Q: The target here is a DsrE family protein from Candidatus Acidulodesulfobacterales, possibly just one domain of it. The binder is a 69-residue minibinder. Here are the two chains we begin with.

Target sequence: MAKVAVIVLEGTELKESVAKMRHAKIYSKEIKAEGNEIILIFDGNGTKWLDIISNDTSDFDFLNKLFREIQSMGIIYRACDFCSTRKEVKDSLVKKNIELVSEYDGHPNVGRLINEGYQVIVI

Starting binder: SSVLKELIEFYKKYLAESEAMLAKYSSDAEIREELEDEIIWVELQIRQLEKELEEEDEEEEERRRMRRS

Computed backbone of the complex, before any changes:
């Protein structure tokens, strides 16, 4: 059983960015399905992705599906506190009760993850 | 603005057509993945345009209130 952290840095600005977010979801689901521990961390521009997909609007079924799949698999997800502030999504994420990570100068601590035996994938 | 409304209507039509195509080819994994990415991206475009239209309407309403004061 491995421990894996998937970090989403990619934003929402390009059509190619959609494919990267879909792969972040796919990798997280595959890692968990193989019996591994997984944490999905939205950092940098990736904090915008978490804000967008966690909105509950019926008009955007496929955006909502990305988040529903993450939730239904029981995948743990977090957002960088510092970057959520800088990308102006922090208040929205907090209102949704999404846990923010502030470990190393306001960011997730990737060094701690490595020391705890996490394999790290960055998208 | 009529430009924003026209763009929103264009993308909504495109979205409906893409969703119909997905339903038609849903058993082909490669086609499905490509169409799902397209649909997600079109949804992002619509969301952004609707936000811009809402902001325009709020600005115009504020201007109307200022003219009447």
């Amino acid at each position: 059983m491995a421990k894996v952290a998937v970090i989403v840095l990619e934003g929402t600005e390009l059509k190619e960015s959609v494919a990267k977010m879909r792969h972040a979801k796919i990798y997280s689901k595959e890692i968990k399905a193989e019996g591994n521990e997984i944490i999905l961390i939205f950092d940098g521009n990736g904090t915008k992705w978490l804000d967008i997909i966690s909105n509950d609007t019926s008009d955007f079924d496929f955006l909502n599906k990305l988040f529903r799949e993450i939730q239904s698999m029981g995948i743990i997800y977090r957002a960088c506190d510092f970057c959520s502030t800088r990308k102006e999504v922090k208040d929205s994420l907090v209102k949704k009760n999404i846990e923010l990570v502030s470990e190393y100068d306001g960011h997730p601590n990737v060094g701690r993850l490595i020391n705890e035996g996490y394999q790290v994938i960055v998208i | 603005s009529s430009v924003l409304k026209e763009l929103i209507e264009f993308y909504k039509k495109y979205l409906a057509e893409s969703e119909a195509m997905l339903a038609k080819y849903s058993s082909d994994a490669e086609i499905r993945e490509e169409l799902e990415d397209e649909i997600i991206w079109v949804e992002l475009q619509i969301r952004q345009l609707e936000k811009e239209l809402e902001e325009e309407d709020e600005e115009e309403e504020e201007r109307r209130r200022m003219r009447r004061s």

How does the starting design sit on the target?

A: Two binder helices are involved, and the second does most of the work. Near its start, the binder's Glu33 and Asp37 form salt bridges with the target's Arg22, and Glu38 forms one with the target's Lys15. Further along, the binder's Ile40 and Trp41 rest against target residues that include Val18 and Leu14. Beyond them, Glu43 hydrogen-bonds to the backbone of the target's Asp61, Phe62 and Leu63, while Leu44, Ile46 and Arg47 cover a patch around Trp49, Ile52 and Phe60. The first helix contributes Leu22, which sits against the target's Phe62.

Q: How far can any of this be trusted?

A: Every structure and every outcome discussed here is computed by a structure prediction model; no assay has measured any of it, so whether these designs really bind is unknown.

Q: Then trial 1 is Arg47 to Phe, late in the binder's second helix. The arginine lies against the target's Ile52 and Phe60. With this mutation, is binding to the target tightened or loosened?

A: Tightened, by the model's reckoning, so Phe47 joins the current lead. It keeps contact with the target's Ile52 and Phe60 and adds Asn55. A likely reason is that an aromatic, uncharged side chain suits this largely greasy patch better than a charged one.

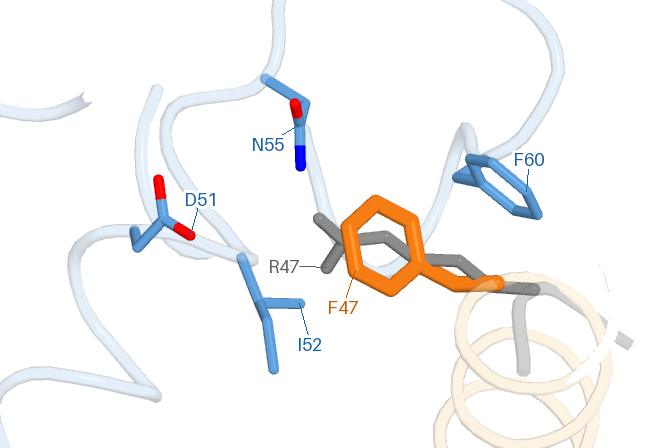
Arg47 to Phe, with the old side chain in gray, the new one in orange and the target's Asp51, Ile52, Asn55 and Phe60 in blue. Throughout, dashed lines are the polar contacts of just the one model drawn; only those that persist from model to model count as bonds in the text.

Q: Trial 2 makes two mutations to that lead: Glu19 to Met in the first helix and Leu44 to Tyr in the second. Glu19 makes only marginal contact with the target's Phe62, while Leu44 touches Thr12, Trp49 and Ile52. Gain, loss or no change?

A: A large predicted loss, so the current lead stays as it was. Met19 does settle against the target's Phe62. Tyr44 gains a hydrogen bond to Thr12 but gives up Trp49, and the binder's Phe47 loses its contact with Ile52. The bulkier, more polar tyrosine may disturb a greasy pocket, though the pair was only tested together and the blame can't be assigned.

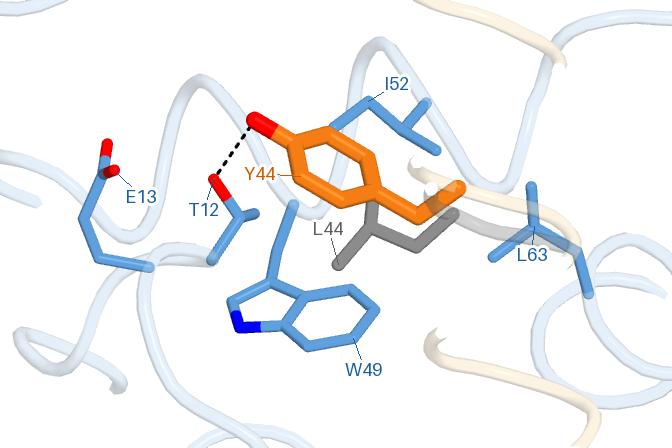
Leu44 to Tyr, beside the target's Thr12, Glu13, Trp49, Ile52 and Leu63.

Q: In trial 3 the mutations are Leu44 to Ile and Ile46 to Thr. Leu44 has the contacts just described, and Ile46 touches the target's Phe60. True or false: this pair makes the binder a weaker binder of the target.

A: False, as modelled; its binding barely shifts, and the current lead is kept. Ile44 holds Thr12, Trp49 and Ile52 and also reaches Leu63, while Thr46 still touches Phe60. Both replacements are modest in size and uncharged, which probably explains why the surface tolerates them, at least as a pair.

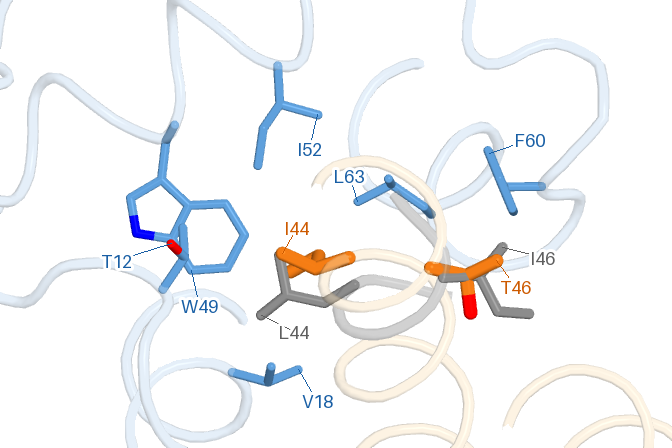
Leu44 to Ile and Ile46 to Thr, near the target's Thr12, Val18, Trp49, Ile52, Phe60 and Leu63.

Q: Trial 4 combines Glu33 to Gln with Glu50 to Phe, both in the second helix. Glu33 forms a salt bridge with the target's Arg22, and Glu50 is only loosely near Phe60. Is this variant an improvement over the current lead?

A: No, it's predicted to be on par, so neither mutation is carried forward. Gln33 stays against Arg22 but, being neutral, can't form the salt bridge. Phe50 gains contact with the target's Phe60. The two effects might cancel, or each might be small; this trial can't say which.

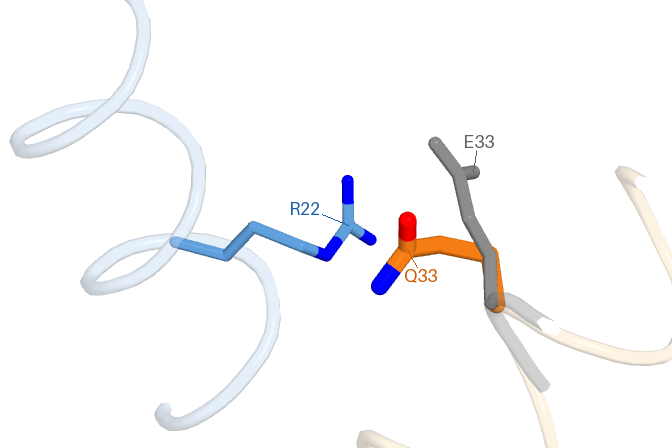
Glu33 to Gln, facing the target's Arg22.

Q: Trial 5 returns to position 19 in the first helix, this time with Glu19 to Lys alone. The glutamate has just that marginal contact with the target's Phe62. Would this mutation tighten or loosen the grip on the target?

A: Tighten it, the model predicts, and Lys19 enters the current lead. The lysine forms a salt bridge with the target's Asp61 and lies against Phe62. Replacing a negative charge with a positive one beside an aspartate is the probable reason. One side effect is that the binder's Glu43 no longer hydrogen-bonds to the backbone of Asp61, and its charge now sits close to that aspartate's.

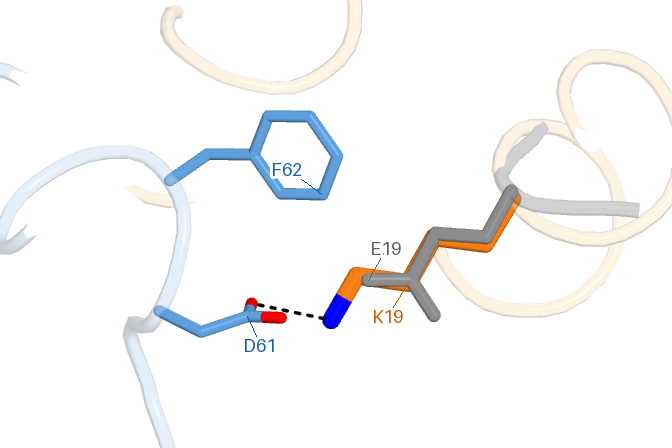
Glu19 to Lys, with the target's Asp61 and Phe62.

Q: Trial 6 is Glu43 to Met, in the middle of the second helix. Glu43 touches the target's Phe60, Phe62 and Leu63, hydrogen-bonds to the backbone of Phe62 and Leu63, and sits near the like-charged Asp61. Is binding tightened or loosened?

A: Loosened, according to the prediction, and the current lead keeps Glu43. Met43 still touches Phe62 and Leu63 but loses Phe60 and both hydrogen bonds. Methionine's side chain can't replace those polar contacts, and that loss seems to outweigh relief from the nearby like charge.

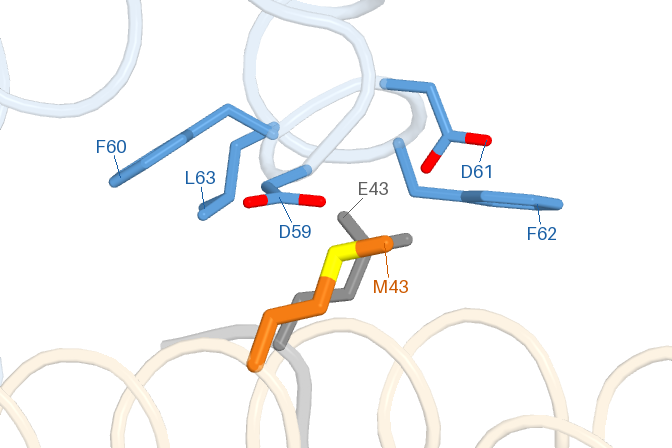
Glu43 to Met, against the target's Asp59, Phe60, Asp61, Phe62 and Leu63.

Q: Trial 7 is Trp41 to Tyr, also in the second helix. The tryptophan covers the target's Leu14, Lys15 and Val18. Gain, loss or no change?

A: No change to speak of in the predicted binding, so Trp41 remains. Tyr41 touches the same three target residues. Both side chains are large and aromatic, so either can apparently do this job.

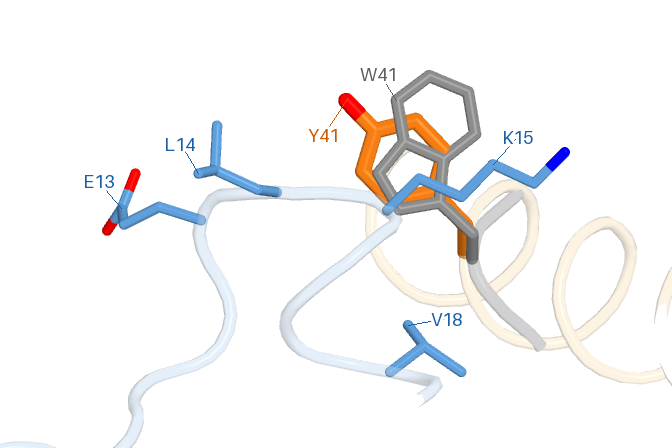
Trp41 to Tyr, over the target's Glu13, Leu14, Lys15 and Val18.

Q: Trial 8 is Gln48 to Glu, near the far end of the contact surface. Gln48 hydrogen-bonds to the target's Thr12. True or false: this mutation makes the binder a weaker binder of the target.

A: False, on the model's estimate; its binding hardly moves, and the current lead stands. Glu48 loses the hydrogen bond to Thr12 and is left with a glancing contact with Ile52. The binder's Glu50 also ends up near the like-charged Asp59. The likeliest reading is that the bond to Thr12 contributes little.

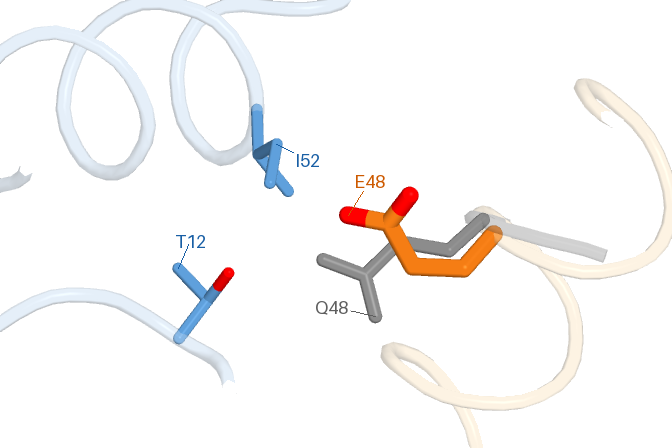
Gln48 to Glu, near the target's Thr12 and Ile52.

Q: Trial 9 changes two residues that the current lead has picked up: Lys19 to Arg and Phe47 to Leu. Lys19 has its salt bridge with the target's Asp61 and its contact with Phe62; Phe47 touches Ile52, Asn55 and Phe60. Is this variant an improvement?

A: No, it's a predicted step backward, and Lys19 and Phe47 both stay. Arg19 keeps its positive charge but loses the salt bridge, making only slight contact with Asp59, Asp61 and Phe62. Leu47 holds Ile52 and Phe60 but drops Asn55, perhaps because it is smaller than phenylalanine. How much each mutation costs is not resolved.

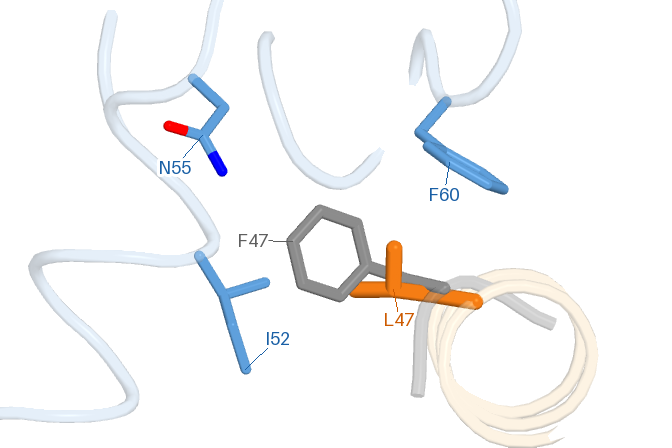
Phe47 to Leu, beside the target's Ile52, Asn55 and Phe60.

Q: Trial 10 is Glu33 to Ala, on its own. Glu33 has the salt bridge with the target's Arg22. Would this tighten or loosen the grip on the target?

A: Neither, the prediction suggests, so Glu33 is retained in the current lead. Ala33 has no lasting contact with the target. This salt bridge therefore seems to add little, possibly because the binder's Asp37 also pairs with Arg22.

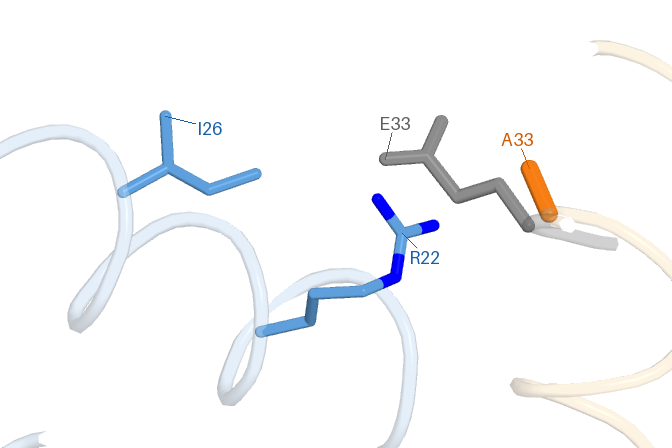
Glu33 to Ala, near the target's Arg22 and Ile26.

Q: Trial 11 goes back to position 43 with Glu43 to Arg. The glutamate's contacts are with the target's Phe60, Phe62 and Leu63, including the two backbone hydrogen bonds, and its charge still sits close to Asp61. Is binding tightened or loosened?

A: Loosened, and by a wide margin in the model, so Glu43 stays. Arg43 hydrogen-bonds to the backbone of Asp59 and touches Phe60, but loses Phe62 and Leu63. Elsewhere, the binder's Lys19 loses both Asp61 and Phe62, and Leu22 loses Phe62. A long, positively charged side chain seems a poor substitute here, despite the aspartates nearby.

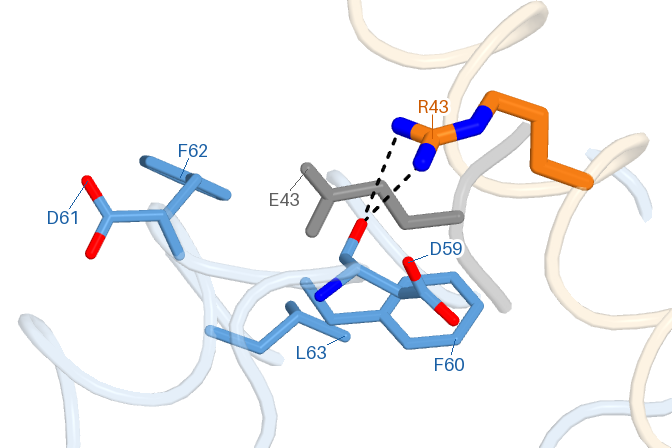
Glu43 to Arg, with the target's Asp59, Phe60, Asp61, Phe62 and Leu63.

Q: Trial 12 is Gln45 to Asn, in the second helix. Gln45 has no lasting contact with the target. Gain, loss or no change?

A: No change is expected, and the current lead keeps Gln45. Asn45 makes no lasting contact either. Swapping one neutral polar residue for a similar one away from the interface gives the model little to respond to.

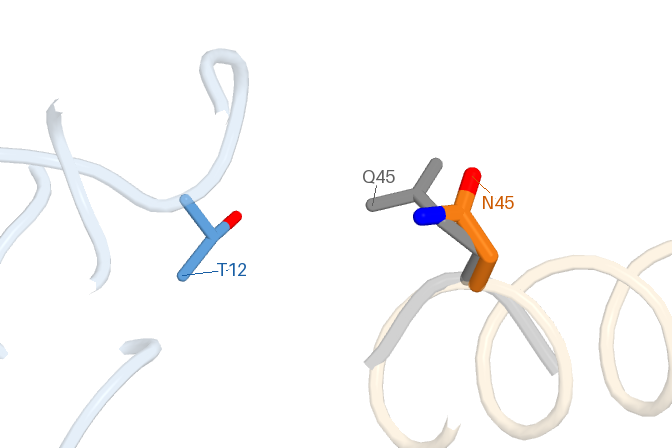
Gln45 to Asn, with the target's Thr12 nearby.

Q: Trial 13 pairs Asp37 to Tyr with Glu43 to Gln. Asp37 touches the target's Val18 and Arg22 and forms a salt bridge with Arg22. Glu43 has the contacts and the nearby like charge already described. True or false: this pair makes the binder a weaker binder of the target.

A: False; it is predicted to become a stronger binder, and both mutations enter the current lead. Tyr37 gives up the salt bridge but spreads over Lys15, Val18, Ala19 and Arg22, with a hydrogen bond to the backbone of Lys15. Gln43 keeps all of Glu43's contacts and adds a hydrogen bond to Asp61, plausibly because it is neutral where glutamate was repelled. The gain belongs to the pair, since neither was tried alone.

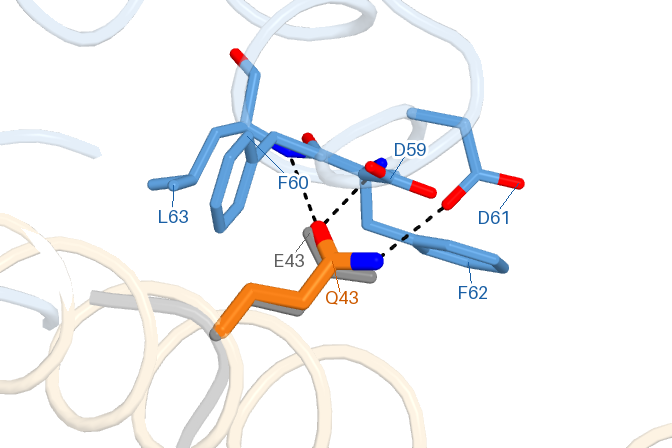
Glu43 to Gln, against the target's Asp59, Phe60, Asp61, Phe62 and Leu63.

Q: Trial 14 is Ile46 to Glu. Ile46 sits against the target's Phe60. Is this variant an improvement over the current lead?

A: No, it's a large step backward in the prediction, and Ile46 remains. Glu46 has no lasting contact with the target, and the whole binder shifts its position. Lys19 loses Asp61 and Phe62, and Leu22 loses Phe62. A negative charge is probably a poor match for the aromatic Phe60.

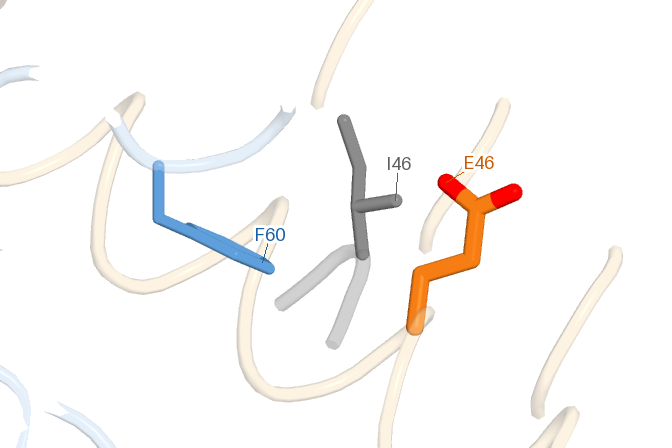
Ile46 to Glu, by the target's Phe60.

Q: Trial 15 is Gln43 to Phe. Gln43 touches the target's Phe60, Phe62 and Leu63, with hydrogen bonds to Asp61 and to the backbone of Phe62 and Leu63. Would this tighten or loosen the grip on the target?

A: Loosen it, and heavily, if the model is right; Gln43 stays. Phe43 touches Asp59, Phe60 and Leu63 but has none of the hydrogen bonds, which its side chain can't make. Lys19's salt bridge with Asp61 disappears too.

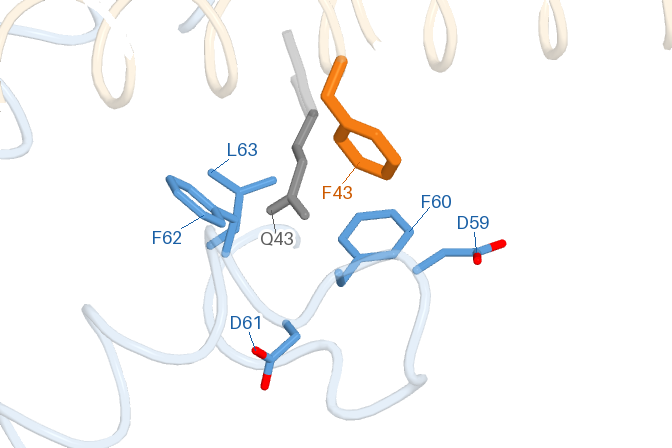
Gln43 to Phe, near the target's Asp59, Phe60, Asp61, Phe62 and Leu63.

Q: Trial 16 is Gln43 to Trp, at the same spot and starting from the same contacts. Is binding tightened or loosened?

A: Loosened, again by a large predicted margin, so the current lead is unchanged. The model doesn't settle on a reliable placement for this variant, so its contacts can't be read. The loss is at least consistent with a need for hydrogen bonding and a limit on bulk at this position.

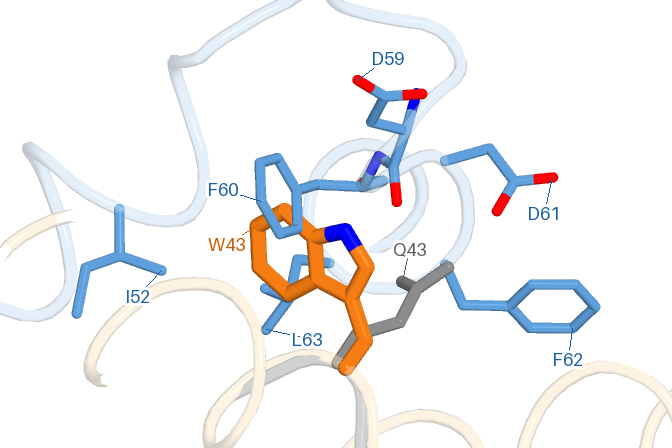
Gln43 to Trp, laid onto the earlier design's pose, with the target's Ile52, Asp59, Phe60, Asp61, Phe62 and Leu63.

Q: Which design comes out best overall?

A: The lead from trial 13, which carries Lys19, Tyr37, Gln43 and Phe47. It is predicted to bind far better than the starting design, with a confidently modelled interface.

Final binder: SSVLKELIEFYKKYLAESKAMLAKYSSDAEIREELEYEIIWVQLQIFQLEKELEEEDEEEEERRRMRRS

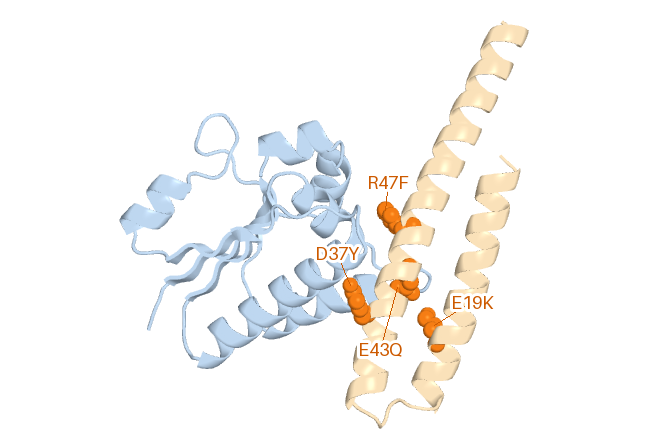
The whole final complex, with the target in pale blue, the binder in pale orange and the side chains that differ from the start as orange spheres.

Q: So what does this target want from a binder?

A: The predictions favor a second helix that matches the target's surface stretch by stretch. Position 43 is the most demanding. It faces the loop from Phe60 to Leu63 and favors a side chain that can hydrogen-bond to the backbone there. Glutamine and glutamate both do so, while methionine, arginine, phenylalanine and tryptophan all cost binding.

Positions 44, 46 and 47 cover the greasy patch around Trp49, Ile52 and Phe60. Leucine or isoleucine appears to suit 44, and phenylalanine is favored over arginine at 47. At 46, isoleucine works and threonine seems tolerable, but glutamate is to be avoided. The doubts about tyrosine at 44 and leucine at 47 come from paired mutations, so they are weaker lessons.

On the first helix, position 19 favors lysine, which can pair with Asp61. Arginine may not be an equal substitute, though it was tested only alongside another change. Around Lys15, Val18 and Arg22, a large aromatic residue is favored at 41, and tyrosine at 37 looks promising, with its share of the credit unsettled.

Finally, not every polar contact matters equally. Losing the salt bridge from position 33 or the hydrogen bond from position 48 changes little in the predictions, so effort is better spent on the loop at 60 to 63 and the greasy patch beside it.